# A nanobody against an ArsR-type helix-turn-helix protein

The target is an HTH arsR-type domain-containing protein, from a family of DNA-binding regulators. The site is a mostly helical surface, where alanines and leucines lie among charged side chains, with loops along its edge.

Target sequence: MVGTNARVAELAASLKLLGDPTRLTLLSYLKQKELCVCELVDALNVSQPAISQHLKKLRLAGIVQERKQGTWVYYSLNQQLPDYVSVILKALPDQQLPSCDNPNCCK

Starting nanobody: EVQLVESGGGLVQTGDSLRLSCAASGSTTGIIAMAWFRQAPGKQRELVARVIAGGSPQYADFAKVRFTISRDTAKQTVYLQMSSLRPEDTAVYYCAVLRNLDEYWGQGTQVTVSS

Residues are numbered sequentially along each chain, not by an antibody scheme. Every structure and binding effect here comes from computation, not experiment. Each step makes one or more replacements in the nanobody and is compared with the reference, the best design so far.

1. What does I52->V do in CDR2, where the isoleucine rests against target P82? It is predicted to stabilize the complex, and the variant becomes the reference. The valine only grazes target A61, G62 and P82, and binder E103 loses its contact with target L60. A smaller side chain may sit more easily beside this loop, but the contacts do not explain the gain.

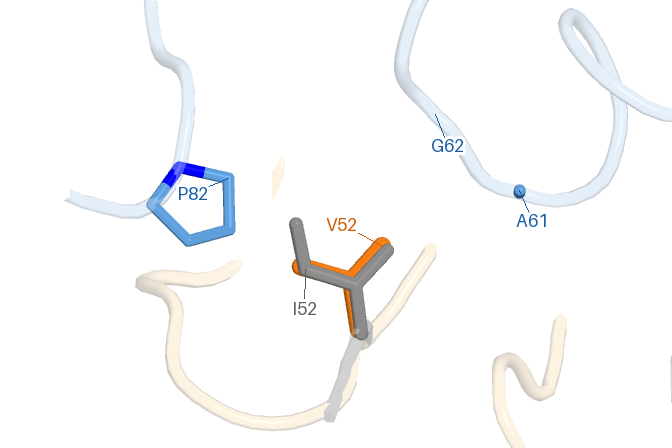
I52->V near target A61, G62 and P82, with the old side chain gray, the new one orange and target residues blue. Each close-up shows one of several predicted models, with close polar atoms joined by dashes; the discussion ignores those that don't recur across predictions.

2. Binder R50, also in CDR2, hydrogen-bonds to the backbone of target R59 and lies against G62. How does R50->T compare? It ranks lower. Threonine bonds to the backbone of target L60 instead, and binder V52 settles against target A61. These contacts apparently do not make up for the long reach of arginine.

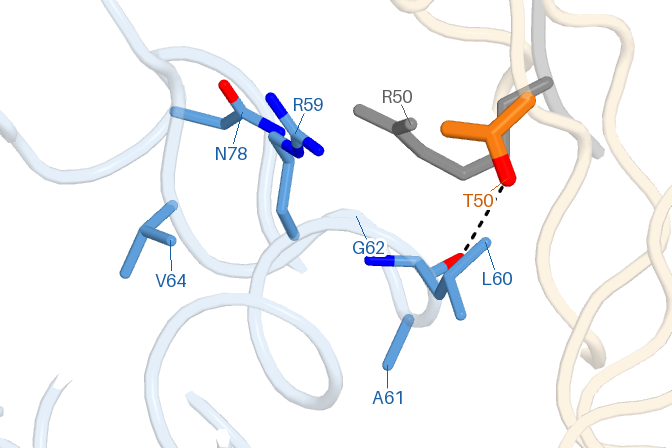
R50->T with target R59, L60, A61, G62, V64 and N78.

3. What about G30->P + A33->Y + V52->A? In CDR1, G30 brushes target A9, E10 and A13, and A33 brushes target L60 and A61, while V52 lightly touches the target's A61, G62 and P82. Predicted affinity decreases sharply, and the model cannot place the nanobody with confidence. Proline restricts a loop and tyrosine needs room, but no single replacement can be blamed.

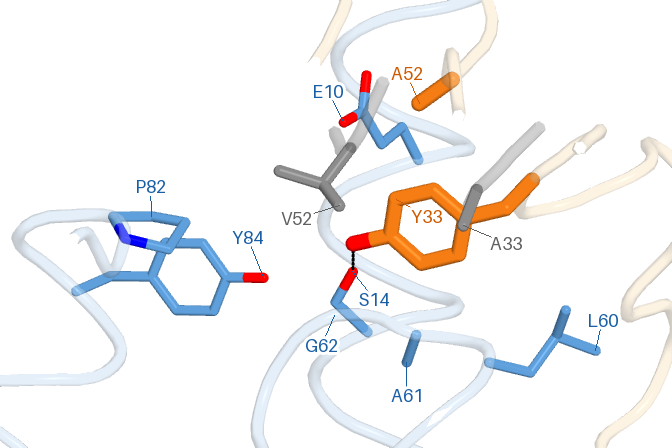
A33->Y and V52->A among target residues including L60, A61, G62 and P82.

4. In CDR3, L101 packs against target L17, and its backbone hydrogen-bonds to target K57. What happens with L101->Y? The variant is less likely to bind, by the model. Tyrosine keeps both interactions, lies against target K16 and bonds to its backbone, while binder R50 gains a bond to the backbone of target L60. The added contacts leave the decline unexplained.

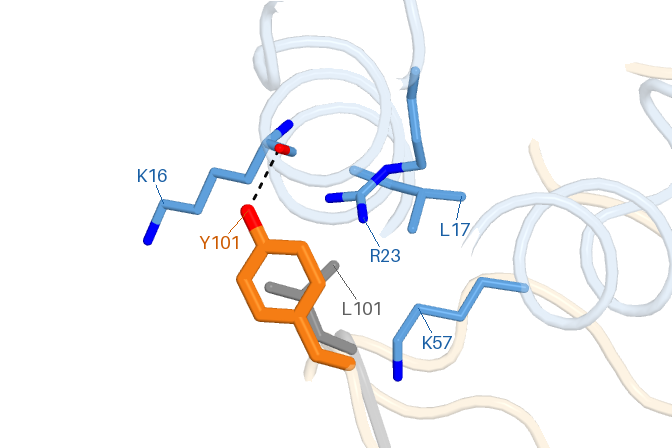
L101->Y beside target K16, L17, R23 and K57.

5. How does the interface take Q58->M? This CDR2 glutamine lies against target G62 and hydrogen-bonds to target N78 and the backbones of G62 and Q80. The replacement is predicted to destabilize the complex severely, and no reliable pose emerges. Methionine is similar in size but lacks the amide, so it probably leaves the polar groups of these target loops without a partner.

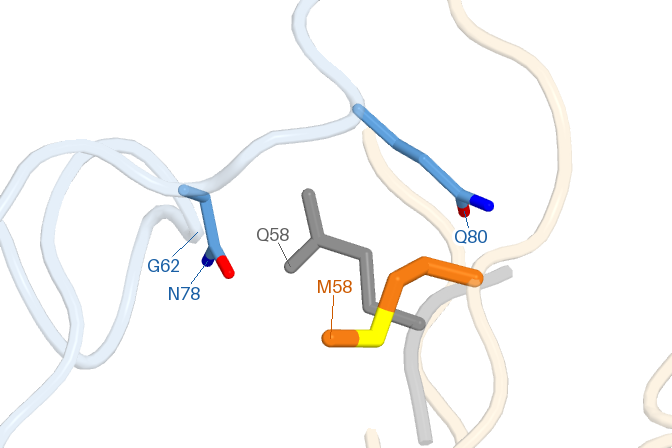
Q58->M next to target G62, N78 and Q80.

6. Binder I32 in CDR1 nestles against target A13, S14, L17 and A61. What comes of I32->M? The variant ranks far lower. Methionine keeps the target's A13, S14 and L17 but loses A61, and binder E103 loses its salt bridge to target K56. This largely nonpolar patch between helices seems to prefer the compact, branched shape of isoleucine.

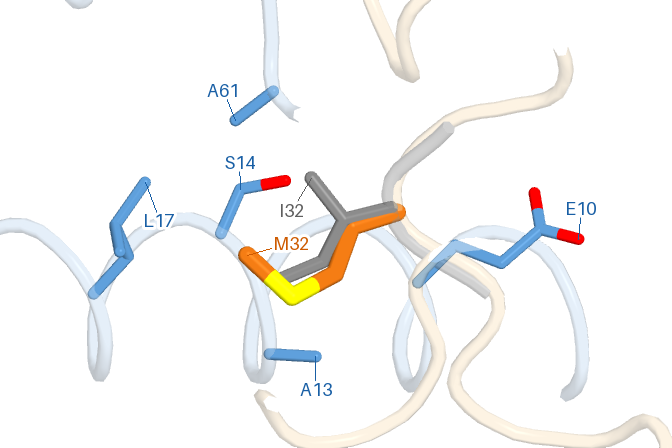
I32->M with target E10, A13, S14, L17 and A61.

7. What is the effect of N100->S, at a CDR3 residue that only skims target A13? Predicted affinity decreases. The shorter serine makes no lasting contact with the target. It may simply fall short of the surface, though so faint a lost contact is a thin explanation.

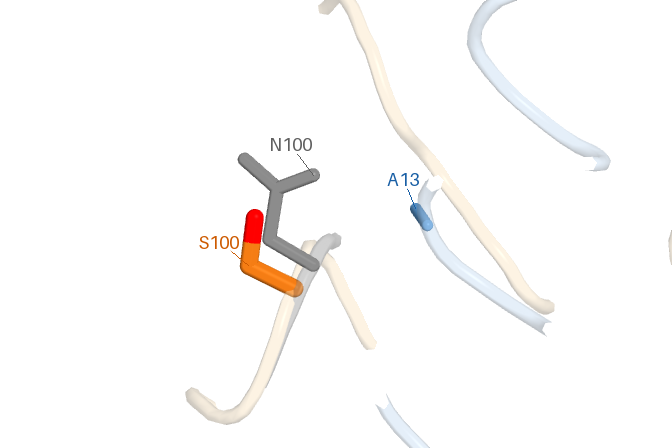
N100->S near target A13.

8. A53 in CDR2 sits against target E10. How does A53->L fare? By the model, binding becomes less likely. Leucine reaches target L11 as well as E10, but binder I32 loses target A61 and binder Q58 no longer packs against target G62. The extra bulk probably nudges the nanobody away from contacts elsewhere.

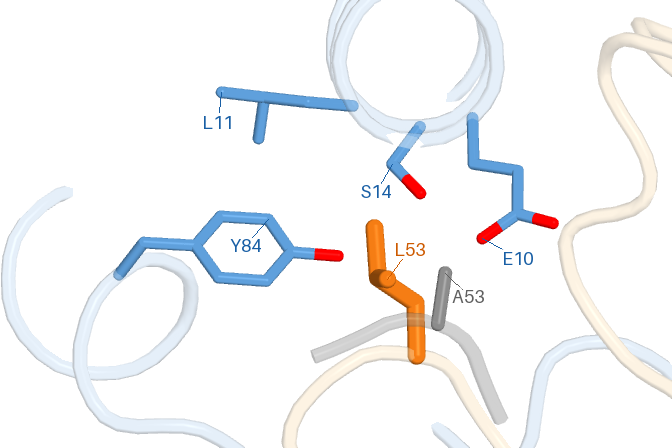
A53->L beside target E10, L11, S14 and Y84.

9. What follows from E103->W, where the CDR3 glutamate lies against target K56 and forms a salt bridge with it? Predicted affinity decreases steeply, and the model finds no convincing placement. Tryptophan removes the negative charge that pairs with the lysine and adds a large ring, and either could be costly.

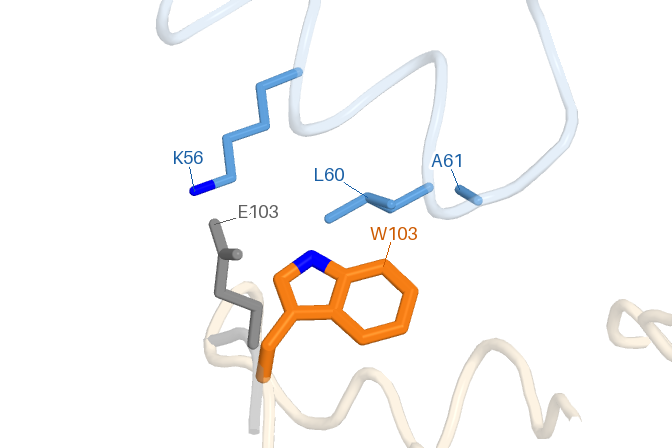
E103->W with target K56, L60 and A61.

10. Where does I32->Y + A33->Y + V52->Q lead? I32 contacts target A13, S14, L17 and A61, while A33 and V52 make light contact around target A61. The combination ranks far lower, with no dependable model of the complex. All three side chains grow, so crowding is plausible, although their effects cannot be separated here.

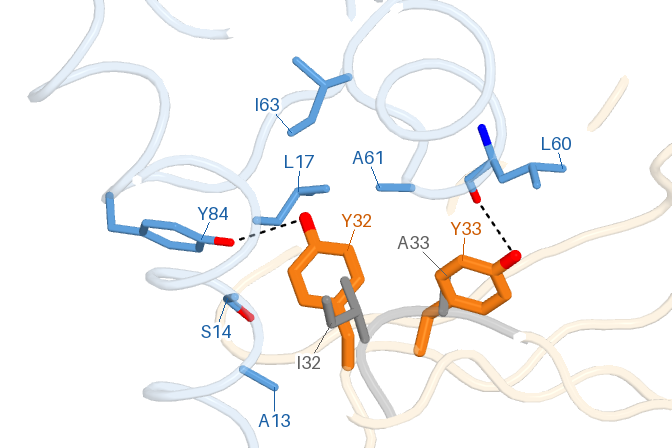
I32->Y and A33->Y among target residues including A13, S14, L17, L60 and A61.

11. Binder G30 has only glancing contact with target A9, E10 and A13. What does G30->D bring? It is predicted to destabilize the complex. Aspartate grazes just the target's A9 and A13. The backbone of binder A53 gains a hydrogen bond to target Y84, but I32 loses target A61 and E103 loses its salt bridge. A negative charge is probably unwelcome so near target E10.

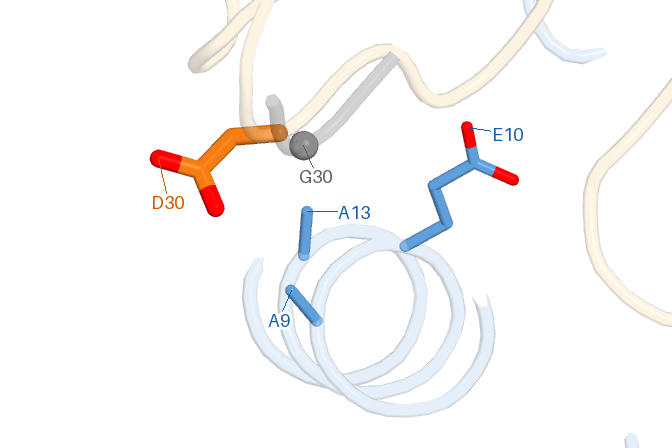
G30->D near target A9, E10 and A13.

12. And G30->M, facing those same target residues? Predicted affinity increases, making this variant the reference. Methionine packs against target A9 and A13, and binder N100 gains a hydrogen bond to target K16. Alanines leave a flat, nonpolar stretch of helix, which a flexible, uncharged side chain is likely to cover well.

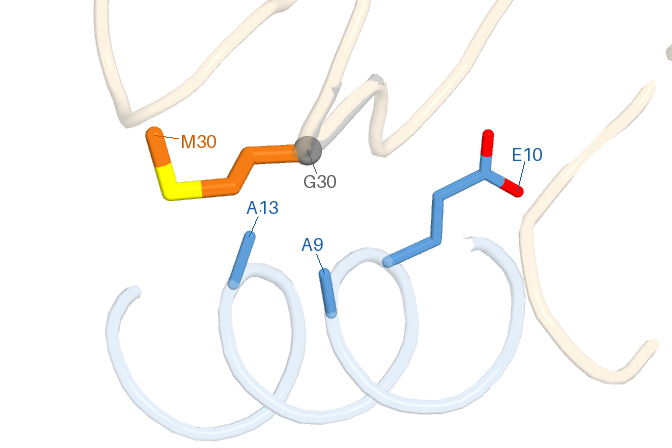
G30->M near target A9, E10 and A13.

13. What about M30->W + I31->K + E103->Y? M30 covers target A9 and A13, I31 brushes target E10, and E103 contacts target L60 and pairs with K56. The variant is much less likely to bind, by the model, and its position on the target is uncertain. Removing the glutamate echoes step 9, but the two CDR1 replacements could also be responsible.

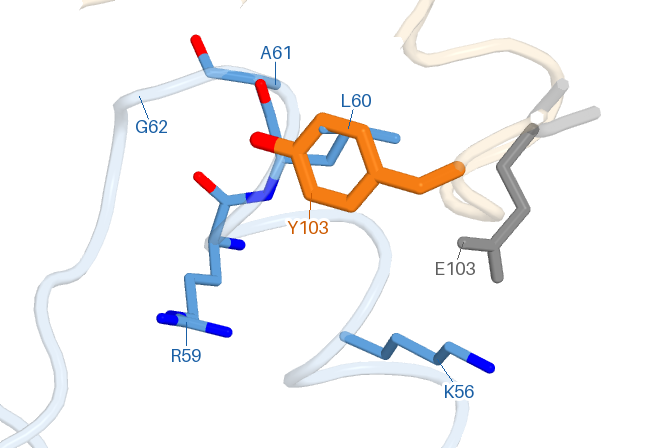
E103->Y, overlaid on the reference's pose, with target K56, R59, L60, A61 and G62.

14. Binder N100 now hydrogen-bonds to target K16. How does N100->L compare? It ranks lower. Leucine rests on target A13, and its side chain cannot make the bond to the lysine. In this setting, the nonpolar contact seems a poor trade.

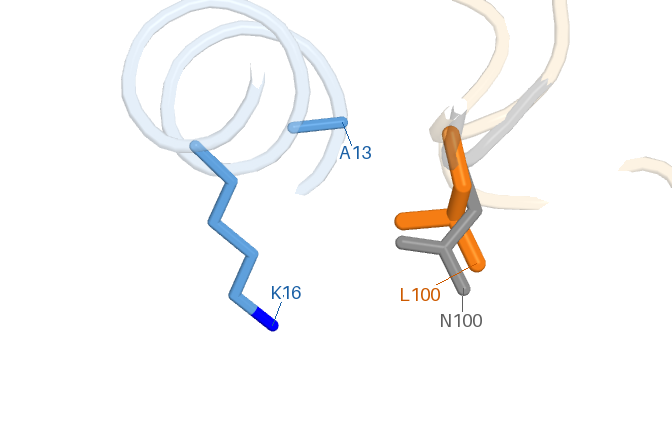
N100->L beside target A13 and K16.

15. What happens with M30->G + L98->M + N100->L? In the reference, M30 covers target A9 and A13, L98 in CDR3 packs against target L60 and A61, and N100 bonds to target K16. The set is predicted to stabilize the complex and is carried forward as the reference. The restored G30 only grazes its target helix, while M98 keeps target L60 and A61 and adds K57. L100 now packs against target K16 and L17 and makes a backbone hydrogen bond to K57. Binder L101 gives up its contacts with target L17 and K57, and framework F37 loses target L60. CDR3 appears to shift so that L100 takes over the role of L101. Since N100->L alone ranks lower, its value seems to depend on context, and no one replacement can take the credit.

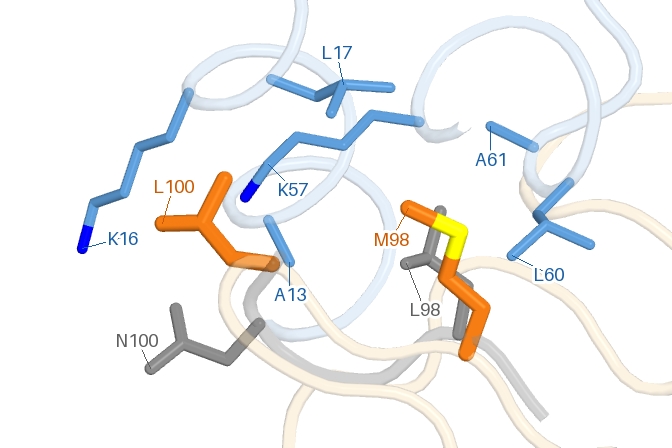
L98->M and N100->L with target A13, K16, L17, K57, L60 and A61.

16. In this reference, I32 contacts target A13, S14 and A61. What does I32->Y do by itself? Predicted affinity decreases greatly. Tyrosine keeps those contacts and adds target L17, and the backbone of binder A53 bonds to target Y84, but binder M98 loses target K57. As with methionine, the trouble is probably shape, since the ring may touch the right residues yet sit poorly among them.

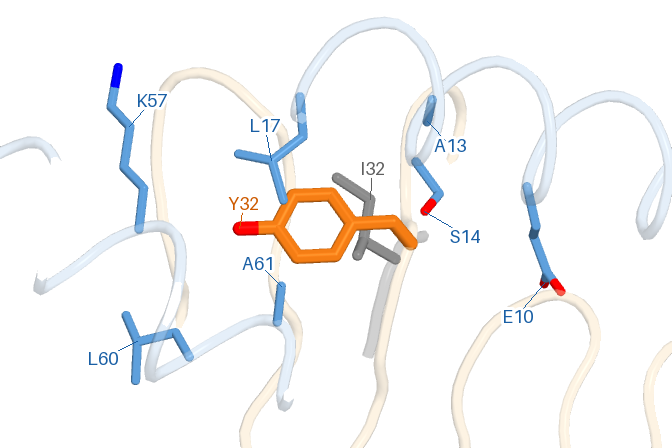
I32->Y among target E10, A13, S14, L17, K57, L60 and A61.

17. How does A53->E fare, where the alanine rests on target E10? It is predicted to destabilize the complex heavily, and the model settles on no trustworthy pose. Glutamate adds bulk where leucine also ranks lower, and it likely brings repulsion from target E10 as well.

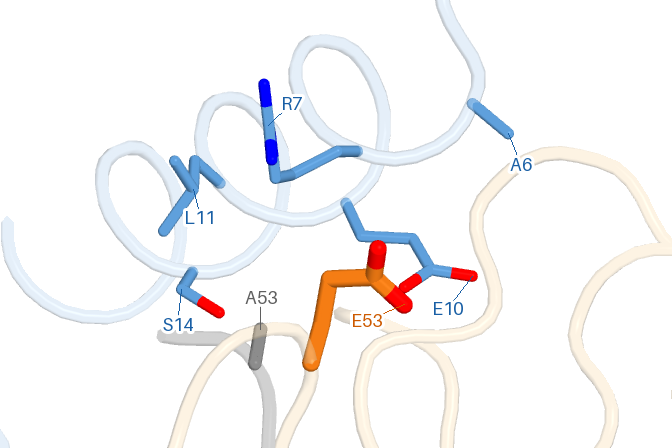
A53->E, overlaid on the reference's pose, with target A6, R7, E10, L11 and S14.

The best design overall comes from step 15 and differs from the start by I52->V + L98->M + N100->L. It ranks far higher than the starting nanobody, though its predicted interface is only moderately confident.

Final nanobody: EVQLVESGGGLVQTGDSLRLSCAASGSTTGIIAMAWFRQAPGKQRELVARVVAGGSPQYADFAKVRFTISRDTAKQTVYLQMSSLRPEDTAVYYCAVMRLLDEYWGQGTQVTVSS

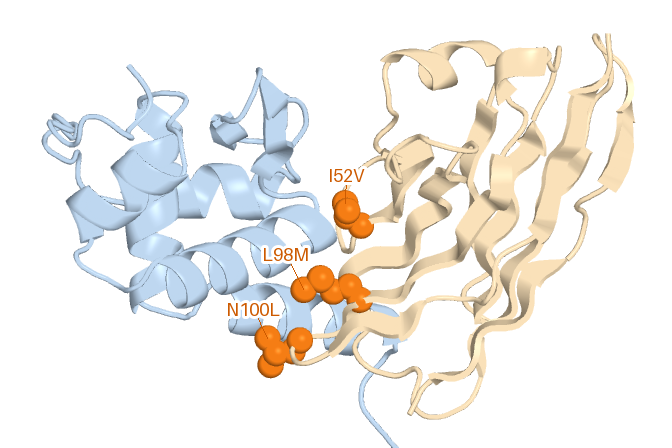
The final complex, with the target pale blue, the nanobody pale orange and side chains that differ from the start as orange spheres.

What does this target want from a binder? The predictions favor a nonpolar center of well-fitted aliphatic side chains. Binder I32 lies against target A13, S14 and A61, M98 against target K57, L60 and A61, and L100 against target K16 and L17. The last two are supported only as a pair, alongside G30. In CDR2 the predictions favor small residues, with valine at 52 beside target P82 and alanine at 53 against target E10.

Around that center, they favor keeping the polar partners. Binder R50 bonds to the backbone of target R59 and L60, Q58 bonds to the backbone of target G62 and Q80, and E103 pairs with target K56. In the framework, R71 pairs with target E10 and Q44 bonds to target K68, though neither is varied here.

The predictions argue against acidic side chains at binder positions 30 and 53, near target E10, against methionine or tyrosine in place of I32, and against giving up R50, Q58 or E103. Every variant that introduces an aromatic ring ranks lower, even when it gains contacts, so fit appears to matter more than size.